# Antibody Fv design against a DUF4258 domain-containing protein

The target is a DUF4258 domain-containing protein from Gammaproteobacteria.

Target sequence: MRPDCSSVIFSGHAVTRMFERSITKEEVMKAVALGEVIRFYPDDRPHPSYLMLWKGQGRVLHVVLARDEGTGACYIITVYQPSLEIWDSDYRNRRK

Starting Fv, numbered sequentially along each chain: VH: EVQLVQSGAEVKKPGSSVKVSCKASGYTYFISGPSWVRQAPGQGLEWMGEIDELIEAAYYAQKFQGRVTITADESTSTAYMELSSLRSEDTAVYYCARLSYRDGFFLYWGQGTLVTVSS VL: NFMLTQPHSVSESPGKTVTISCTRSSGSIGDNNLQWYQQRPGSAPTTVIYRNSERASGVPDRFSGSIDSSSNSASLTISGLKTEDEADYYCQSYDDILNRAVFGGGTKLTVL

The predicted pose of the binder on its target:
């Protein structure tokens, strides 16, 4: 299931994290368009939120976004490269 | 709907530690772990710290650095705040509050846990 | 790091309009989203306004929020004041660089 983003808006928090982590808008846009939804939080407010997994170009990204169901706008909340110290080898579940 | 349910009130002696729990119910995974905010009697809200469990990073207010530990357990949808070396001025209601998806604003608040430190 | 300053108390009669201010000491009020919380005695805070001007679910439209860059402040405005609006109100902002929340000192609203 994909969030179907009609537009993508970057929060100030997301921009700060992208700069710190050397992640480009192009990579985030690819993750939104081509990535896998690994978590969905339908009760998040003000909008439902998603954790996206994208593997490409020698990188693995997690992107957290929220989708305004009324407008289709997707807000990028944060983005990072998941660590295998925290995540399983497939980057879908946390290690115990 | 998300509800945050905290552990019950505690009475502690100076020098001891307290660990308060905060369980999320409804729909049940923290994208961004909760913040902890306390309120001493008759006083305002004071931010203590938070956890980002996606990267296992905790951030603490300078005042509490070294005395507070904030953790989370995804499998039980429960977060914890432990405050050590308690003093009488640590008497307060302790709240957990869930960060929403954007910029650290608190959409949901737990009911609060009264911690009383008496000599 | 910055501080948020609120008046200690405000009062107004039922049916009237009240405005509670929240002034930021350094940096721009627009640099970080500004929230408002309501807290009644003995209760946890509840969210009224987030992202400067957006009402939380279930909050009446007589509550509104705004920011003003010229005075470097935010305002919570309550029109058609009701006795049930009597509470403490806190503004809050978040510093993404330092990863910390900043609360104002709180304002007691009395409805006479």
């Amino acid at each position: 299931m994909r969030p179907d983003c009609s537009s993508v808006i970057f929060s100030g928090h997301a921009v700060t994290r992208m700069f710190e982590r050397s992640i480009t808008k192009e990579e985030v846009m690819k993750a939104v368009a081509l990535g896998e939804v690994i978590r969905f939080y339908p009760d998040d407010r003000p909008h439902p939120s998603y954790l996206m997994l994208w593997k490409g170009q020698g990188r693995v990204l997690h992107v957290v976004l929220a989708r305004d169901e009324g407008t289709g706008a997707c807000y990028i909340i944060t983005v990072y490269q998941p660590s295998l110290e925290i995540w399983d080898s497939d980057y879908r579940n946390r290690r115990k | 709907e998300v509800q945050l349910v905290q552990s019950g009130a505690e009475v502690k002696k100076p020098g001891s530690s307290v660990k308060v729990s905060c369980k999320a119910s409804g729909y049940t995974y923290f994208i961004s772990g909760p913040s902890w905010v306390r309120q001493a009697p008759g006083q305002g809200l004071e931010w203590m710290g938070e956890i980002d469990e996606l990267i296992e990073a905790a951030y603490y207010a300078q005042k509490f650095q070294g005395r507070v530990t904030i953790t989370a357990d995804e499998s039980t949808s429960t977060a914890y705040m432990e405050l050590s070396s308690l003093r009488s001025e640590d008497t307060a209601v302790y709240y957990c509050a869930r960060l929403s998806y954007r910029d650290g604003f608190f959409l949901y608040w737990g009911q609060g846990t009264l911690v009383t430190v008496s000599s | 790091n910055f501080m948020l300053t609120q008046p200690h108390s405000v009062s107004e009669s039922p049916g009237k309009t009240v405005t509670i201010s929240c002034t930021r000491s350094s940096g721009s009020i627009g640099d970080n989203n500004l929230q408002w919380y309501q807290q009644r005695p003995g209760s946890a805070p509840t969210t009224v306004i987030y992202r400067n001007s957006e009402r939380a679910s279930g909050v009446p439209d007589r509550f509104s929020g705004s920011i003003d860059s010229s005075s470097n402040s935010a305002s919570l405005t309550i029109s058609g004041l009701k006795t049930e609006d009597e509470a403490d109100y806190y503004c809050q902002s978040y510093d993404d660089i330092l990863n910390r929340a900043v609360f104002g000192g709180g304002t007691k609203l009395t409805v006479l």

All structures and effects on binding described here are computed predictions, not laboratory measurements.

## Heavy-chain I31T + R102I

Relative to the starting design, I31T + R102I makes the predicted interaction with the target stronger. In CDR-H1, Ile31 rests against target Tyr41 and Val64, whereas Thr31 has no stable partner. In CDR-H3, Arg102 lies against target Tyr75, and Ile102 meets target Ile77 instead, a natural nonpolar pairing.

The pose also shifts: heavy-chain Asp52 gains a salt bridge to target Arg21, while heavy-chain Glu74 loses one to target Arg39. Neither substitution can be credited alone. Both carry forward into the template, the best design so far, on which each new candidate is built.

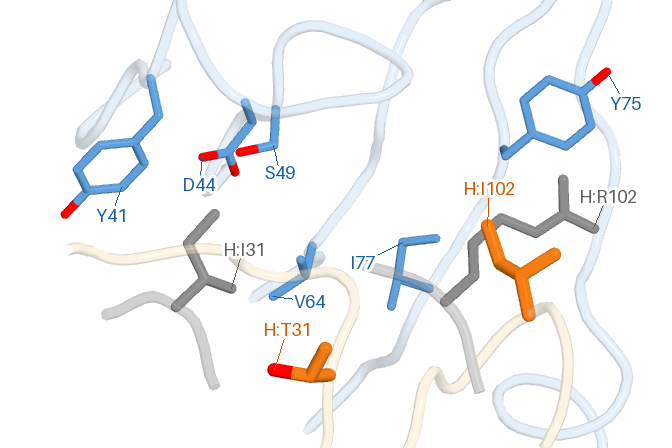
Heavy-chain I31T + R102I near target Tyr41, Val64, Tyr75 and Ile77, with old side chains gray, new ones orange and target residues blue. Only one of the repeated predictions is pictured each time, with dashes for its possible hydrogen bonds; the description keeps to bonds found in a majority of the models.

## Heavy-chain D52W + light-chain N99V

With D52W + N99V on the binder, predicted affinity falls far below the template's. In the template, heavy-chain Asp52 pairs with target Arg21, and light-chain Asn99 hydrogen-bonds to target Arg17. The candidate has no reliable pose. Stripping polar partners from both arginines is a plausible cause, but the two effects cannot be separated.

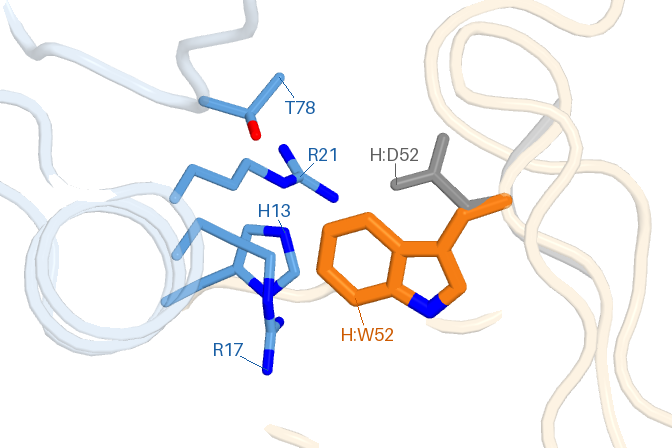
Heavy-chain D52W, overlaid on the earlier design's pose, near target His13, Arg17, Arg21 and Thr78.

## Heavy-chain D52E

D52E, when placed in the template, shifts modelled binding favorably by a large margin. Glu52 in CDR-H2 keeps the salt bridge to target Arg21 and adds a hydrogen bond to target Thr78. The extra methylene probably lets the carboxylate reach both partners. Elsewhere, light-chain Asp96 gains contacts with target Gly12 and the His13 backbone. Glu52 joins the template.

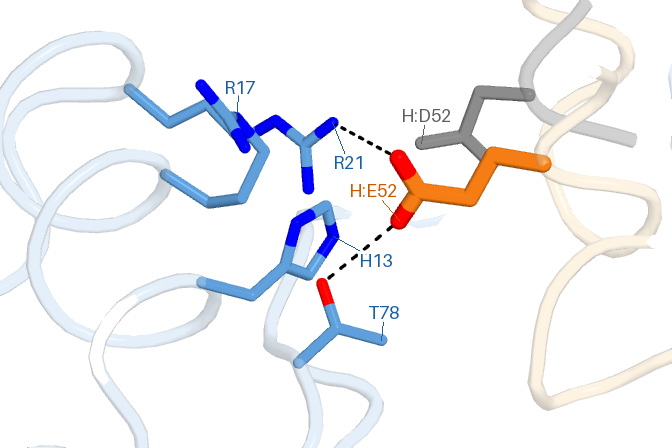
Heavy-chain D52E with target His13, Arg17, Arg21 and Thr78.

## Heavy-chain L107M

The predicted outcome of L107M is no real change in binding. Leu107 in CDR-H3 only grazes target Arg45 and Pro46, and the longer methionine settles against both. Light-chain contacts rearrange too, with Asn99 gaining a hydrogen bond to target His13 and Asp96 losing one to target Arg17. The closer packing brings no net benefit, so Leu107 stays.

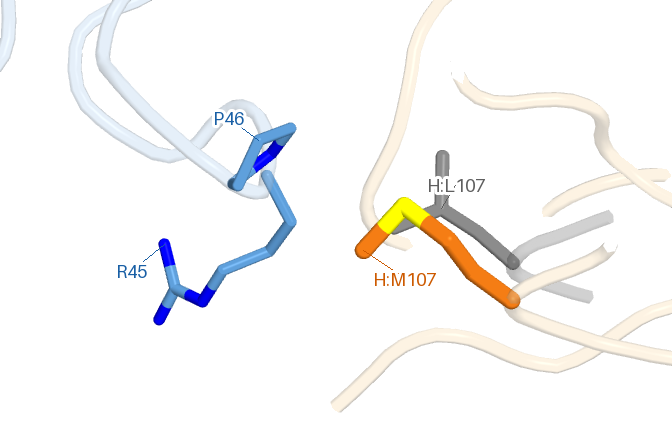
Heavy-chain L107M beside target Arg45 and Pro46.

## Heavy-chain L54P

Relative to the template, L54P makes the computed interaction neither stronger nor weaker. Leu54 in CDR-H2 lies against target Tyr80 and Trp87. Proline keeps the Tyr80 contact and exchanges packing against Trp87 for a backbone hydrogen bond to it, possibly an even trade. The template keeps Leu54.

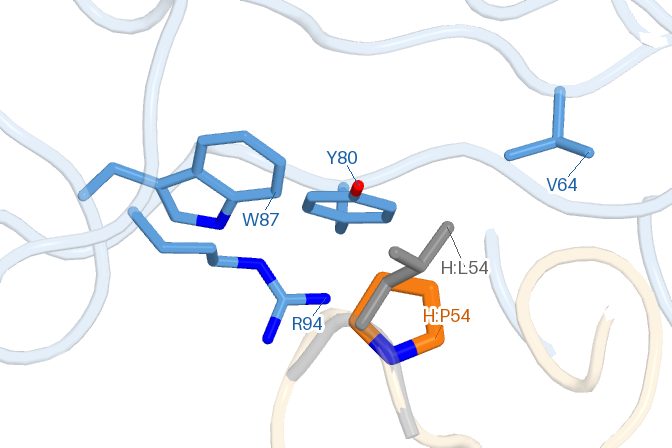
Heavy-chain L54P among target Val64, Tyr80, Trp87 and Arg94.

## Heavy-chain E52D + L54A

With E52D + L54A on the binder, expected affinity drops sharply. The shorter Asp52 only brushes target Arg21 and Thr78, giving up the bonds that glutamate makes. Ala54 still touches target Tyr80 and gains a backbone hydrogen bond to target Arg94, but no longer reaches Trp87.

The earlier D52E result suggests that shortening the acid explains much of the loss, although a cost from alanine cannot be excluded. Neither substitution is kept.

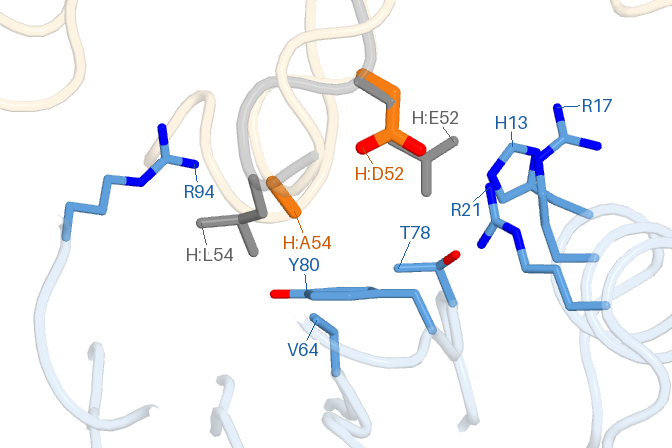
Heavy-chain E52D + L54A with target Arg21, Thr78, Tyr80 and Arg94.

## Heavy-chain R98M

Placed in the template, R98M shifts predicted binding unfavorably. Arg98 in CDR-H3 forms a salt bridge with target Asp44, while the neutral methionine makes no lasting contact. The likely cost is that this target carboxylate loses a partner and gets nothing in return. Arg98 stays.

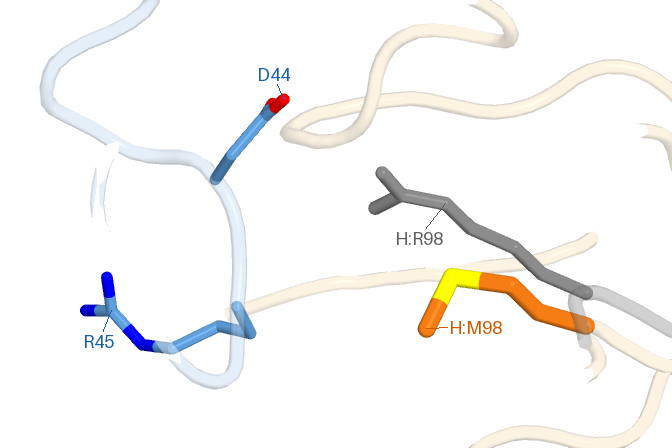
Heavy-chain R98M near target Asp44 and Arg45.

## Heavy-chain L54V

The modelled outcome of L54V is essentially unchanged binding. The smaller valine holds on to target Tyr80 but loses leucine's contact with Trp87, and heavy-chain Glu74 loses its salt bridge to target Arg94. Together with L54P, this suggests that packing against Trp87 is dispensable at this position. The template is unchanged.

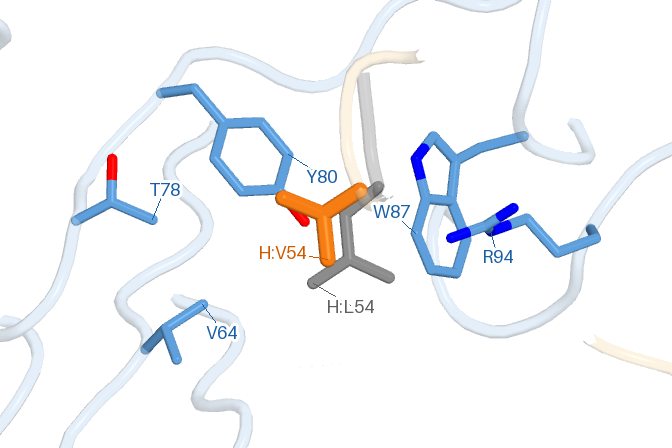
Heavy-chain L54V with target Tyr80, Trp87 and Arg94.

## Heavy-chain I102P

Relative to the template, I102P makes the predicted interaction weaker. Ile102 by now touches both Tyr75 and Ile77 of the target, and proline retains only Tyr75. New contacts from heavy-chain Ser100 and Phe105 to the target's Arg45–Pro46 loop do not make up the difference. Lost packing against Ile77 may be responsible, as may proline's restriction of the CDR-H3 backbone. Ile102 stays.

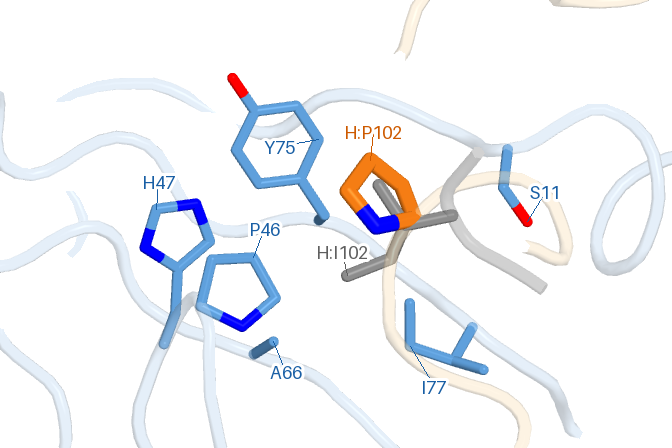
Heavy-chain I102P near target Pro46, Tyr75 and Ile77.

## Heavy-chain E52L

With E52L on the binder, computed affinity decreases greatly. Leucine is close to glutamate in size but can neither pair with target Arg21 nor hydrogen-bond to target Thr78. No dependable pose emerges, so the need for a carboxylate is inferred from the template's contacts. Glu52 is retained.

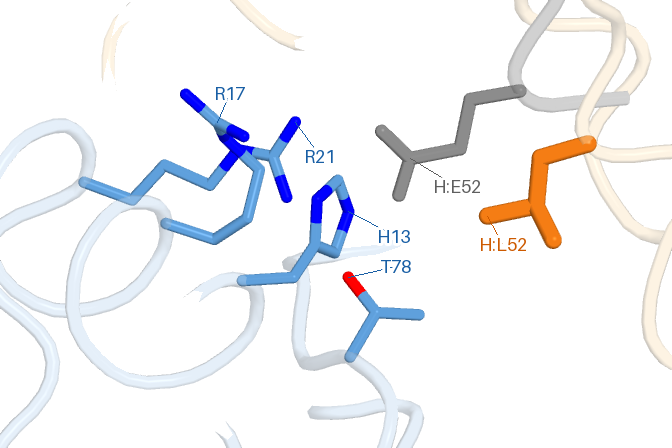
Heavy-chain E52L with target His13, Arg17, Arg21 and Thr78.

## Heavy-chain Y101S

Y101S, introduced into the template, shifts predicted binding far in the unfavorable direction. The Tyr101 ring in CDR-H3 lies against target His13 and Ile77, whereas serine only skims target Ser11 and Ile77. Since serine also carries a hydroxyl, the missing feature is probably the ring's broad packing surface. Tyr101 stays.

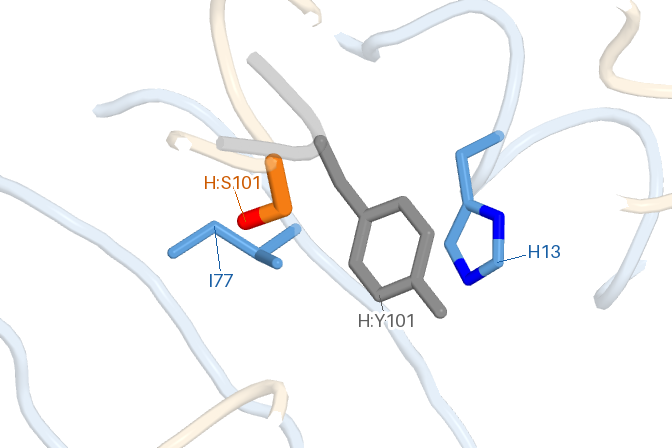
Heavy-chain Y101S beside target His13 and Ile77.

## Heavy-chain E52Y

The expected outcome of E52Y is a large loss of binding. Tyrosine lacks the charge that Glu52 offers target Arg21, and its ring may fit poorly beside target Thr78. The candidate cannot be placed with confidence, so this explanation rests on chemistry alone. The substitution is dropped.

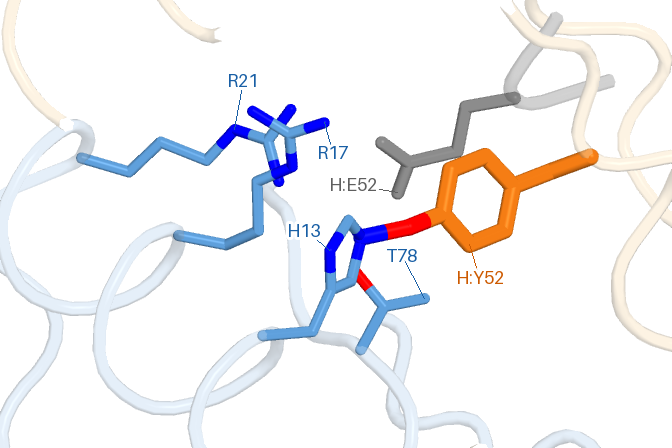
Heavy-chain E52Y near target His13, Arg17, Arg21 and Thr78.

## Heavy-chain E52Y + Y101L

Relative to the template, E52Y + Y101L makes the modelled interaction far weaker. The pair removes both the carboxylate facing target Arg21 and the ring against target His13 and Ile77, and the pose is again uncertain. Because E52Y is very damaging alone, this candidate says little about Leu101. Neither substitution carries forward.

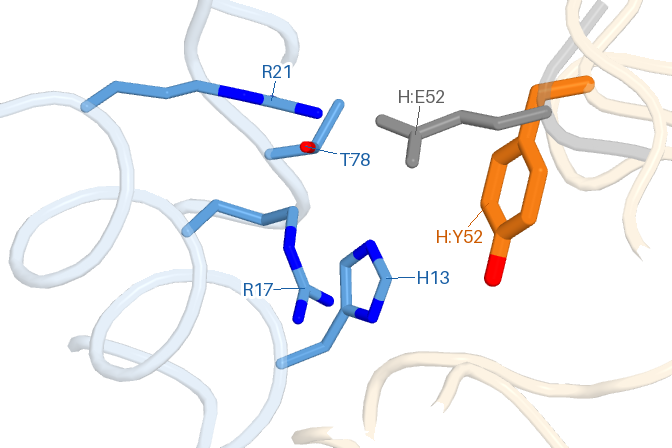
Heavy-chain E52Y from the paired substitution, with target His13, Arg17, Arg21 and Thr78.

## Heavy-chain I55S

With I55S on the binder, predicted affinity increases over the template. Ile55 in CDR-H2 touches target Tyr80. Serine preserves that contact and adds a hydrogen bond to target Arg21, the partner of heavy-chain Glu52. A small hydroxyl side chain seems well suited to this spot between an aromatic ring and a positive charge.

Changes farther away may also contribute. Heavy-chain Tyr29 and Thr31 now lie against target Asp44, which loses its salt bridge to heavy-chain Arg98. That bridge thus appears replaceable when CDR-H1 engages the aspartate. Ser55 joins the template.

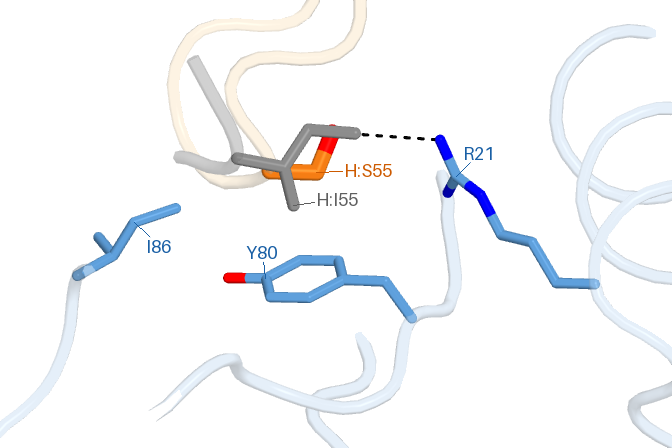
Heavy-chain I55S with target Arg21, Tyr80 and Ile86.

## Heavy-chain S55G

Placed in the template, S55G causes a large unfavorable shift in computed binding. Glycine loses both the hydrogen bond to target Arg21 and the contact with target Tyr80, and neighboring heavy-chain Leu54 also leaves Tyr80. Target Asp44 returns to heavy-chain Arg98 without rescuing the candidate. Removing the side chain may loosen CDR-H2 as well as cost direct contacts. Ser55 stays.

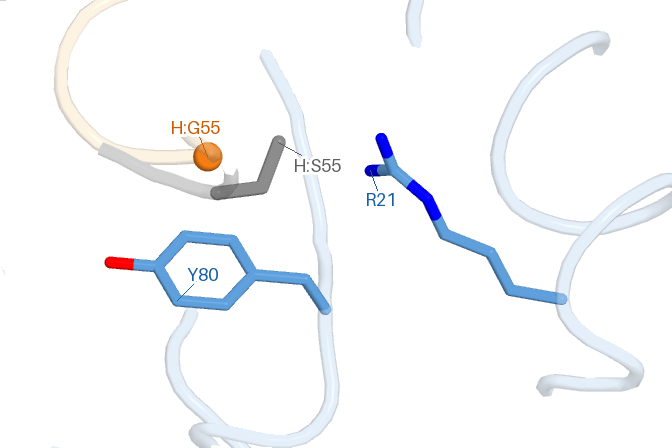
Heavy-chain S55G beside target Arg21 and Tyr80.

## Heavy-chain S55M

The predicted outcome of S55M is a loss of binding. Methionine lies against target Arg21 and Tyr80 but lacks serine's hydrogen bond, and heavy-chain Tyr29 and Thr31 lose their packing against target Asp44. The loss is milder than with glycine. Across the residues tried here, Tyr80 contact appears to supply part of the benefit and the hydroxyl to add more. The template keeps Ser55.

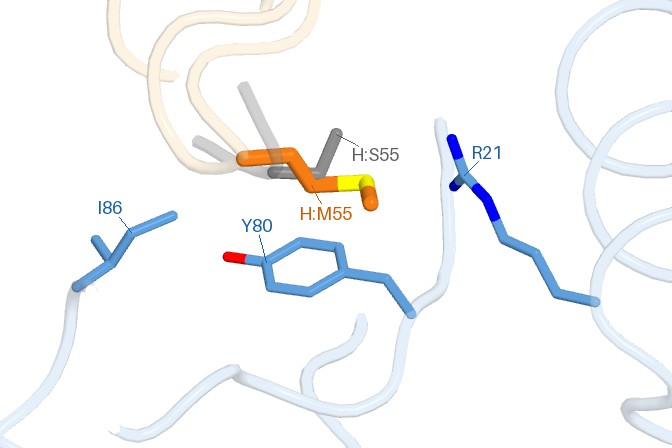
Heavy-chain S55M with target Arg21, Tyr80 and Ile86.

## Final design: heavy-chain I31T + D52E + I55S + R102I

The best design is the I55S candidate, which carries these heavy-chain substitutions with the original light chain. It is predicted to bind far better than the starting Fv, and its interface is modelled with confidence.

Final sequence: VH: EVQLVQSGAEVKKPGSSVKVSCKASGYTYFTSGPSWVRQAPGQGLEWMGEIEELSEAAYYAQKFQGRVTITADESTSTAYMELSSLRSEDTAVYYCARLSYIDGFFLYWGQGTLVTVSS VL: NFMLTQPHSVSESPGKTVTISCTRSSGSIGDNNLQWYQQRPGSAPTTVIYRNSERASGVPDRFSGSIDSSSNSASLTISGLKTEDEADYYCQSYDDILNRAVFGGGTKLTVL

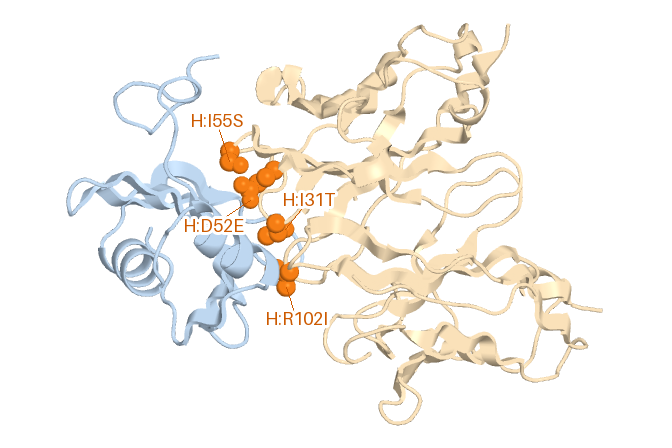
The whole final complex, with the target pale blue, the binder pale orange and side chains that differ from the start as orange spheres.

## What this target wants from a binder

Above all, the predictions favor polar partners for target Arg21. Heavy-chain position 52 does best as glutamate, which in the final model pairs with Arg21 and hydrogen-bonds to target His13 and Thr78. Heavy-chain position 55 does best as serine, bonding to the same arginine while touching target Tyr80.

Around target Ile77, they favor nonpolar packing from an aromatic ring at heavy-chain 101 and isoleucine at 102. Target Asp44 appears to need a partner, either heavy-chain Arg98 or the CDR-H1 stretch from Tyr29 to Thr31, although Thr31 is never tested alone.

Heavy-chain 54 tolerates leucine, valine or proline, and 107 leucine or methionine, with no predicted gain from switching. The final model also pairs heavy-chain Glu56 and Glu74 with target Arg94, and heavy-chain Tyr59 and light-chain Asn99 with target Arg17 and Glu20, but their individual value is unknown.

On the heavy chain, the predictions argue most strongly against a shorter acid or a hydrophobic or aromatic residue at 52, glycine at 55 and serine at 101. Methionine at 55 or 98 and proline at 102 carry smaller but clear predicted costs.